Side-chain changes in a minibinder against a bacterial YCII-related protein

The target was a bacterial YCII-related domain-containing protein, and the sequence used may cover just one domain of it. The site was a helical surface with exposed hydrophobic side chains among polar and charged ones.

Target sequence: MKHFLLFYDFVDDYLERRAEFRGVHLNLAWAAADRGELVLGGALAGPADGGVLLFLGADASVAESFAQADPYVVNGLVKSWKVREWSTVVGDGAATPVRP

Starting minibinder, 93 residues: GKKELKAEAKKAYRKFNKEAYKALNKSGKKGQRELFKIADETARAYAALMKAYKEVGEKEFAKKRKKFMKFLKKQLAKVLPIFARNPEDDDDN

Structure prediction before any mutation:
């Protein structure tokens, strides 16, 4: 199992537009978390111009599938998104723990 | 072509999201749990279609898109009866 970061780049009016879709968005996120796929998710602060979601999966598809169906993406609150593997080596949840 | 079929599916999925949001605002707790389940199932089906868009040719995508549109129609039909099954959830001012 590997870690994948999903990066969202939000539109300028994301905060005022999200209310319409936030309930469904959060439900999809919690459903993914309940399946063990989403580890943590949140919006960046100062400014609120992006989101970062940490996924656990065999490949990037777990994060890509989430983004593809996310109401925030589908309805244009996200200008762009990308998924990168994150090679975690430190912390209790690290995918490949490395100790000195 | 393939791009137009994708765009039509996306438009239909956006409409589903808007209808689900409306239903959530008019539903009690039991109705909301059902709506969330329907929304999650539909989101996963749409994600599978978008994965197929990247992976399969035009003919196969058209078949998968047709199947998705039929499924989406069933999911939309489930959203409306939630109001009928919970009369106090259908009361609006």
């Amino acid at each position: 199992m590997k870690h994948f970061l999903l990066f969202y780049d939000f539109v300028d009016d994301y905060l005022e537009r999200r209310a319409e879709f936030r309930g469904v968005h959060l439900n999809l996120a919690w459903a993914a978390a309940d399946r063990g796929e989403l580890v943590l998710g949140g919006a960046l602060a100062g400014p609120a111009d992006g989101g970062v979601l940490l996924f656990l999966g065999a490949d990037a598809s777990v994060a890509e599938s989430f983004a593809q169906a996310d109401p925030y993406v589908v309805n244009g609150l996200v200008k762009s998104w990308k998924v990168r593997e994150w090679s975690t080596v430190v912390g209790d949840g690290a995918a490949t723990p490395v100790r000195p | 072509g393939k791009k137009e079929l994708k765009a039509e599916a996306k438009k239909a999925y956006r409409k589903f999201n808007k209808e689900a949001y409306k239903a959530l605002n008019k539903s009690g707790k039991k109705g909301q749990r059902e709506l969330f389940k329907i929304a999650d199932e539909t989101a996963r089906a749409y994600a599978a279609l978008m994965k197929a868009y990247k992976e399969v040719g035009e003919k196969e995508f058209a078949k998968k898109r047709k199947k998705f549109m039929k499924f989406l129609k069933k999911q939309l039909a489930k959203v409306l009866p939630i109001f009928a099954r919970n009369p106090e959830d259908d009361d609006d001012n």

Binder helix 1 lay against target A19, E20, A69, P71 and V74, while helix 2 met target N27, L28, R35, S65, Q68 and A69. All structures and binding outcomes here were computed, and none was measured. Each mutant was made from the working design, meaning the best one up to that point, and compared with it. Changes always refer to binder residues.

1. Y21->R/K51->N gave weaker predicted binding. On helix 1, the tyrosine had rested against target A19 and E20 and hydrogen-bonded to the A19 backbone. Arginine stayed against E20 and bonded to its backbone, but let go of A19. On helix 2, K51 had only grazed target S61, whereas asparagine formed a hydrogen bond to target S65. Losing the ring may have outweighed that new bond, though neither change was tested alone.

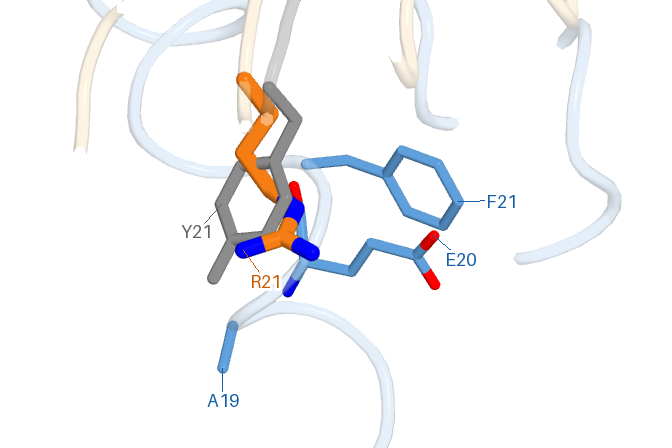
Y21->R beside target A19, E20 and F21, with the old side chain in gray, the new one in orange and target residues in blue. Here and below, any dashes link polar atoms that lie close in one sampled model; the description keeps to bonds found in a majority of the models.

2. With N17->D/F36->Q, the modelled interface deteriorated sharply. N17 on helix 1 had touched target P71, and F36 on helix 2 had leaned on target N27 while hydrogen-bonding to it through the binder backbone. The mutant could not be placed reliably, so there were no new contacts to read. A carboxylate is costly to pull out of water against a proline, but either change could have been responsible.

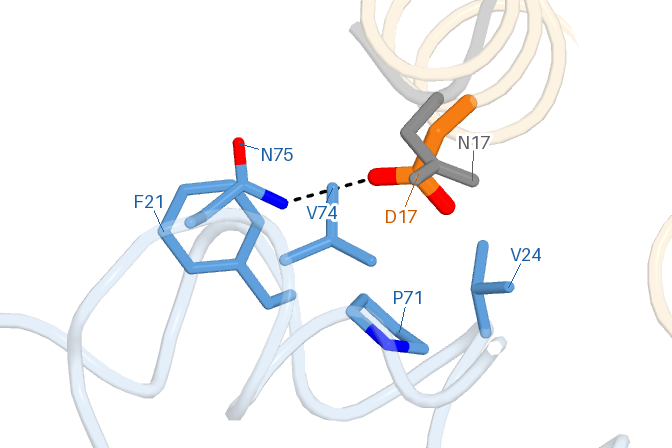
N17->D with target F21, V24, P71, V74 and N75.

3. Y13->V/R14->Y greatly decreased predicted affinity. Both of these helix 1 residues had pressed against target V74. Y13 had also covered target A69 and hydrogen-bonded to its backbone, and R14 had bonded to the V74 backbone. No dependable binding mode emerged for the mutant. Valine lacks both the reach and the hydroxyl of tyrosine, but its share of the loss could not be separated.

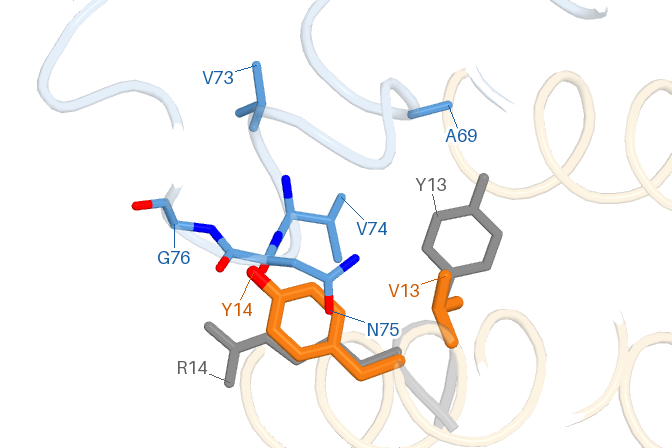
Y13->V/R14->Y overlaid on the earlier design's pose, near target A69, V73, V74 and N75.

4. R14->Y alone made predicted binding far weaker. The arginine's hold on target V74 gave way to a complex too uncertain to interpret. This change was thus enough for a loss like the previous one, without valine at position 13. A rigid ring plausibly fitted poorly where a flexible chain had lain along the target.

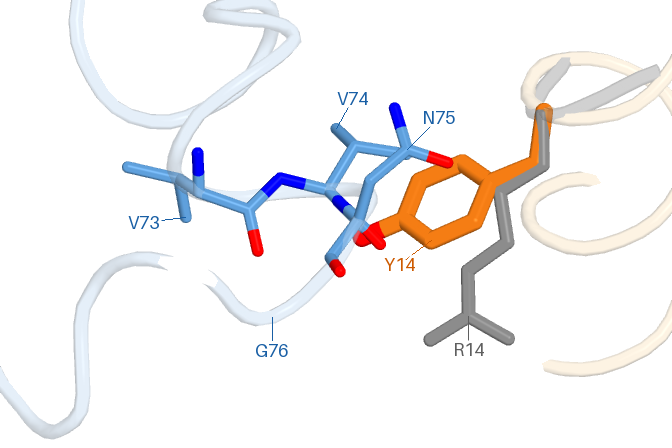
R14->Y superimposed on the earlier design's pose, with target V73, V74, N75 and G76.

5. F36->N improved the modelled interface. Asparagine kept the backbone hydrogen bond and close contact with target N27, and added a side-chain hydrogen bond to it. Farther along helix 2, D40 gained contact with target A31. An amide is a natural partner for another amide, although simply removing bulk may have let the helix settle. This mutant became the working design.

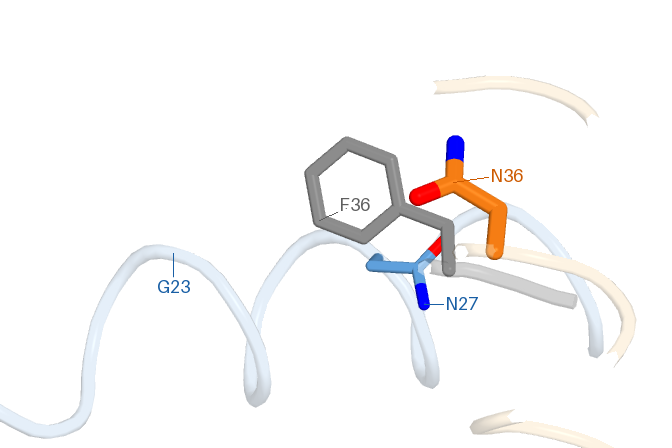
F36->N next to target G23 and N27.

6. Predicted affinity fell steeply with A43->T. This helix 2 alanine had set its methyl group against target L28, and with threonine the binder found no convincing placement. Threonine branches right beside the backbone and carries a hydroxyl, both likely liabilities in a snug hydrophobic contact.

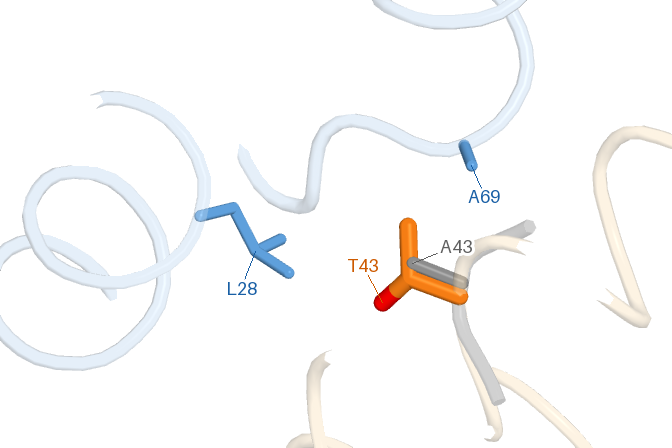
A43->T with target L28 and A69.

7. A43->L made the modelled interface much worse. The alanine's contact with target L28 was again replaced by an unreliable model. Since leucine is hydrophobic and favors helices, polarity or helix strain could hardly explain both results. The simpler inference was that position 43 had little room beyond a methyl group.

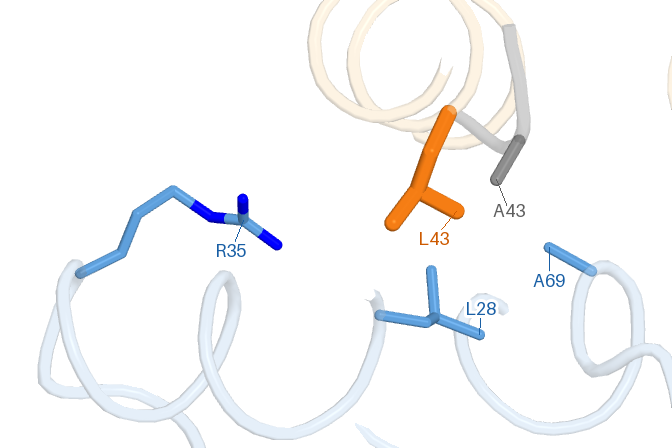
A43->L with target L28, R35 and A69.

8. R14->G left predicted binding about the same. Glycine gave up the hydrogen bond to the target V74 backbone and only brushed V74 and N75. Meanwhile, binder N17 gained a hydrogen bond to target N75, and binder K18 reached target F21, which may have compensated. Arginine therefore looked dispensable, suggesting that the trouble with tyrosine had been the ring itself. The working design kept R14.

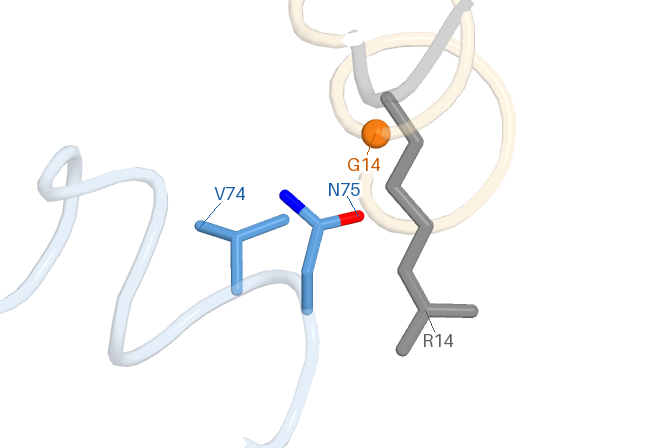
R14->G beside target V74 and N75.

9. After N36->H, predicted affinity decreased. Histidine reproduced the asparagine's interactions with target N27, including the backbone and side-chain hydrogen bonds, so the contacts did not explain the loss. Both histidine and phenylalanine had now fared worse than asparagine here, which suggested that size mattered.

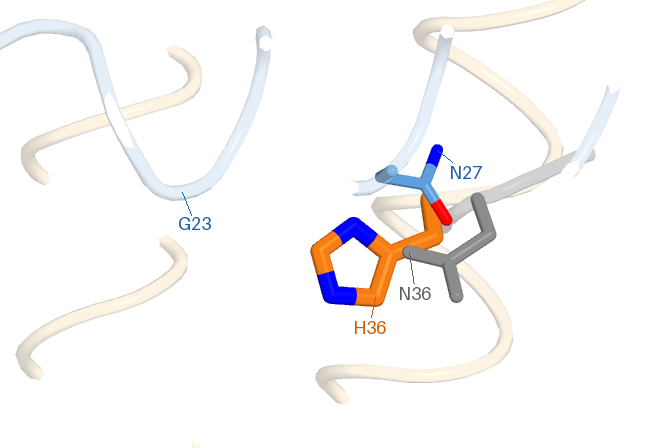
N36->H next to target G23 and N27.

10. Y21->H/A43->L produced far weaker predicted binding. In the working design, Y21 had touched target E20 and A43 had met target L28, but the mutant had no trustworthy docked arrangement. Because A43->L had already caused such a loss alone, this said little about histidine at position 21.

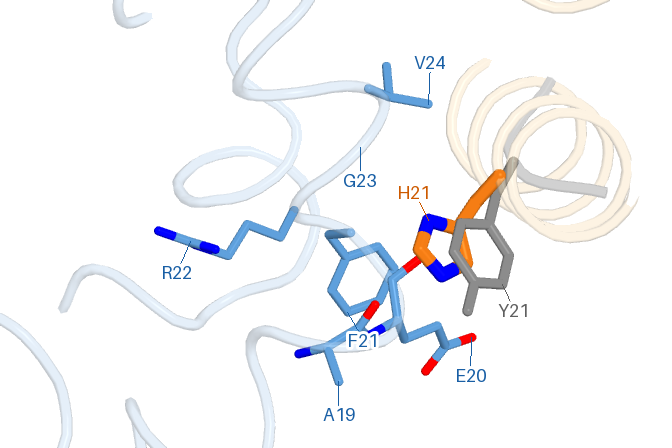
Y21->H alongside the target stretch from A19 to V24.

11. With R14->K/N36->A, predicted affinity increased. Lysine lost the arginine's hydrogen bond to the target backbone but lay against both V74 and N75. Alanine still touched target N27, without the asparagine's hydrogen bonds. Those bonds were evidently not essential, and closer fit or alanine's preference for helices may have counted for more. Neither change was isolated, and both were carried into the working design.

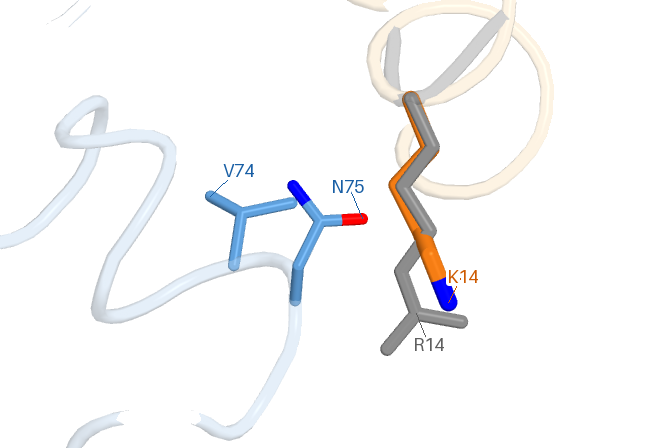
R14->K beside target V74 and N75.

12. K14->S left the modelled interface essentially level. Serine traded the lysine's contact with target V74 and N75 for a hydrogen bond to N75, while binder N17 and K18 picked up target P71 and F21, respectively. As with glycine, neighbors on helix 1 seemed to make up for a short side chain. Lysine stayed in the working design.

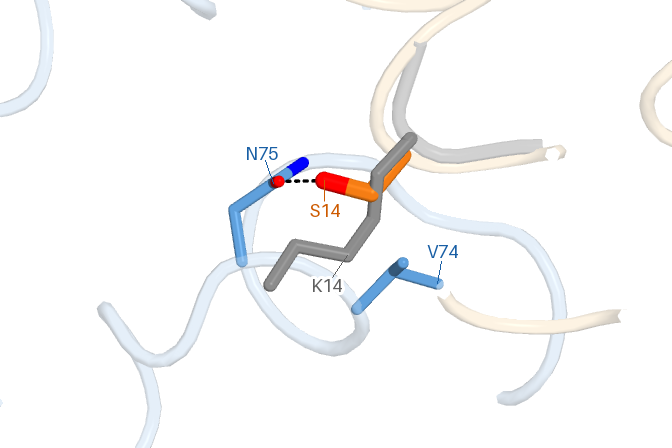
K14->S with target V74 and N75.

13. D40->E weakened predicted binding severely. Like aspartate, glutamate touched target A31 and formed a salt bridge with target R35, but binder R44 no longer rested against R35. The extra methylene may have displaced the charge pair and disturbed its surroundings, though the visible difference was small for so large a loss.

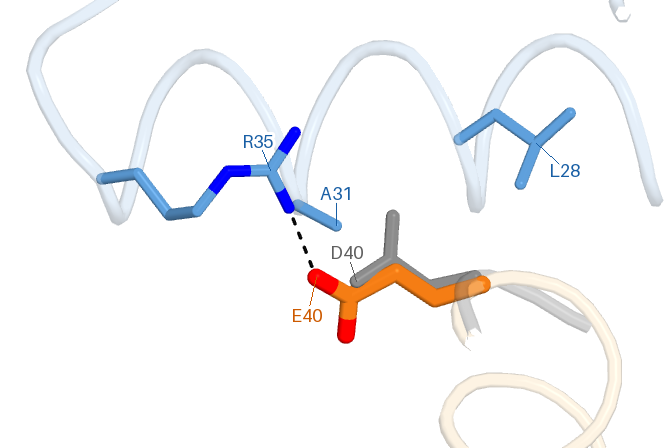
D40->E among target L28, A31 and R35.

14. The modelled interface deteriorated greatly with N17->Y/R44->Y. N17 had been just within reach of target V24 and P71, and R44 on helix 2 had lain against target R35 despite their like charges. The mutant's position on the target was unresolved. Any relief of repulsion was apparently outweighed, perhaps by crowding, but the blame could not be assigned to either ring.

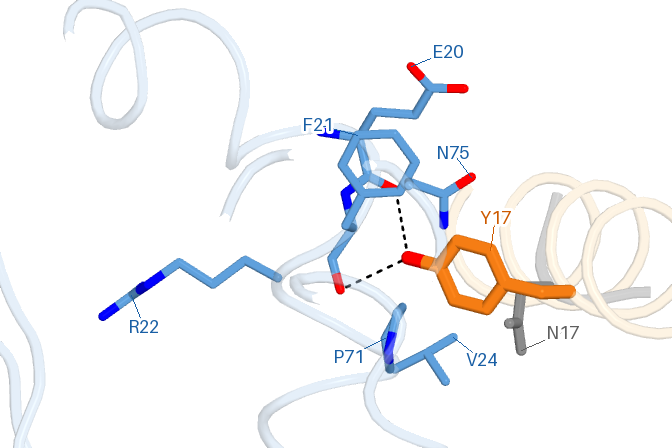
N17->Y with target E20, F21, V24, P71 and N75.

15. N17->D by itself decreased predicted affinity. Aspartate kept the asparagine's glancing contact with target V24 and P71 and also skimmed N75, while binder K14 lost its contact with N75. The two side chains are nearly the same size, so negative charge without a partner was a likely cause. It may also have contributed in mutant 2, on a different background.

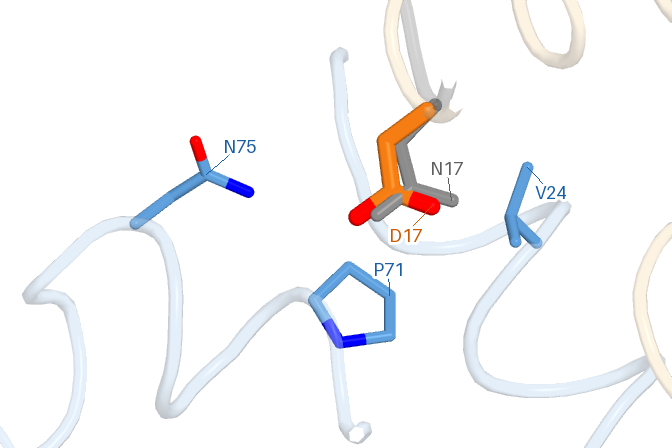
N17->D near target V24, P71 and N75.

16. Y21->Q made predicted binding stronger. Tyrosine had been touching only target E20, whereas glutamine nestled against E20, F21 and V24 and hydrogen-bonded to the backbone of target G23 and V24. Binder N17 also gained contact with target F21 and P71, and binder K18 with target E20. A slim, flexible amide could apparently reach backbone groups that the ring could not, letting helix 1 sit closer. Q21 joined the working design.

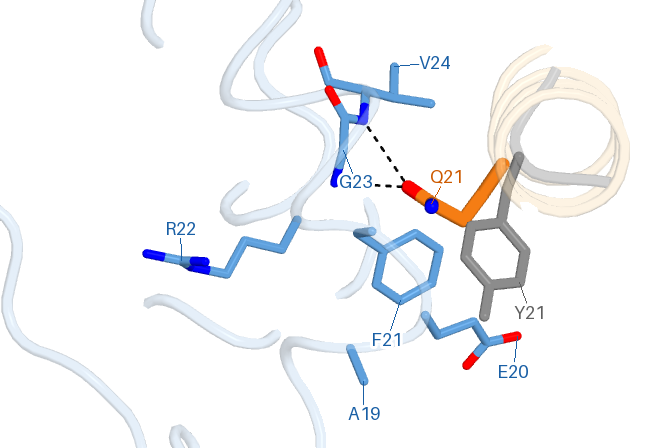
Y21->Q alongside target E20, F21, G23 and V24.

17. D40->E, repeated on this new background, sharply decreased predicted affinity. This time the salt bridge to target R35 and the contact with A31 were gone, leaving glutamate in faint contact with target L28. Large losses on two backgrounds argued that side-chain length mattered here even when charge was preserved.

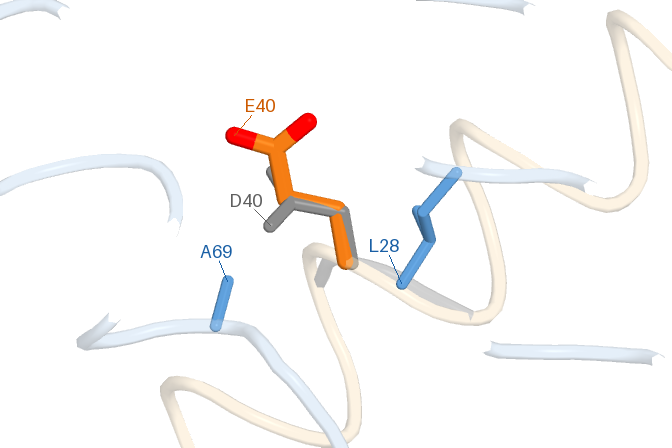
D40->E with target L28 and A69, the old binder overlaid on the new pose.

18. With L5->E/Q21->Y, the modelled interface deteriorated. Position 5 on helix 1 had no lasting target contact as either residue. Restoring tyrosine left position 21 touching only target E20, without the backbone hydrogen bonds, and undid the contacts that binder N17 and K18 had gained. This mirrored mutant 16 and pointed to the reversion, although an effect of L5->E on the binder's fold could not be excluded.

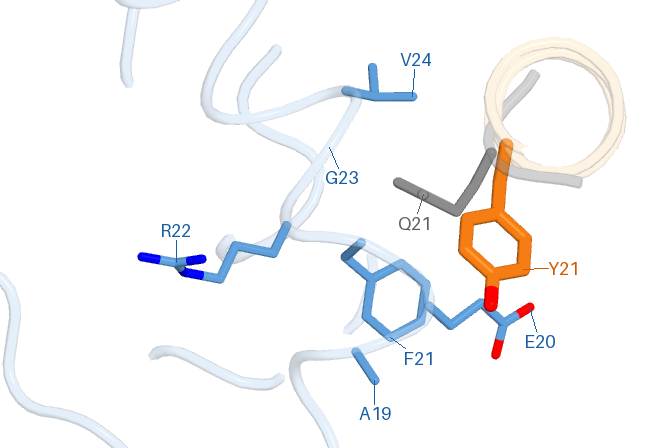
Q21->Y beside the target stretch from A19 to V24.

19. Y13->R led to much weaker predicted binding. Tyrosine had spanned target A69 and V74 and hydrogen-bonded to the A69 backbone, while the arginine mutant yielded no credible complex. Arginine can donate hydrogen bonds too, but its charged tip was probably a poor substitute for a ring on this hydrophobic patch. Y13 was retained.

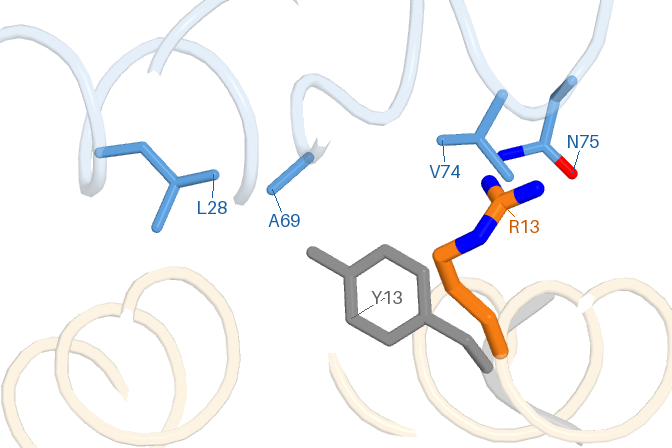
Y13->R overlaid on the earlier design's pose, with target L28, A69, V74 and N75.

The best design overall was mutant 16, which differed from the start by R14->K/Y21->Q/F36->A. Its predicted binding was far stronger than that of the start, and its interface was modelled with confidence.

Final sequence: GKKELKAEAKKAYKKFNKEAQKALNKSGKKGQRELAKIADETARAYAALMKAYKEVGEKEFAKKRKKFMKFLKKQLAKVLPIFARNPEDDDDN

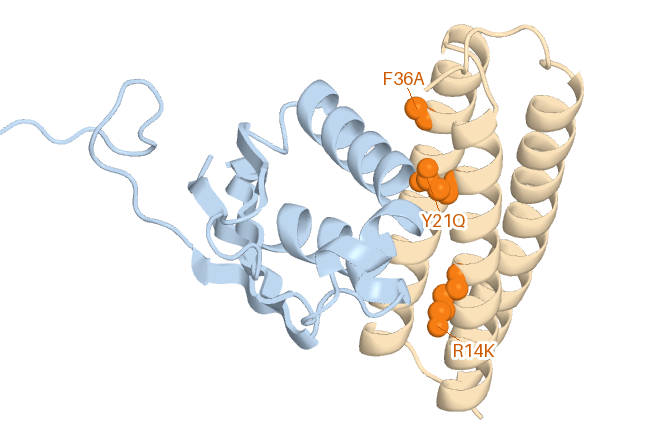
The whole final complex, with the target in pale blue, the binder in pale orange and the side chains that differ from the start as orange spheres.

On helix 1, the predictions favored tyrosine at position 13 to cover target A69 and V74, neutral asparagine at 17 against target F21 and P71, and glutamine at 21 to reach the backbone of target G23 and V24. Position 14, beside target V74 and N75, accepted flexible or small side chains. On helix 2, they favored a small residue at 36 against target N27, the short acid aspartate at 40 for target R35, and alanine at 43 against target L28. Binder K10, K18, L24, Y46, A47 and M50 also lined the interface but were never varied.

The changes to avoid, by these predictions, were arginine at 13, tyrosine at 14 or 21, aspartate at 17, a ring at 36, glutamate at 40 and added bulk at 43. Overall, the modelled site favored side chains sized to let both helices sit close to the target.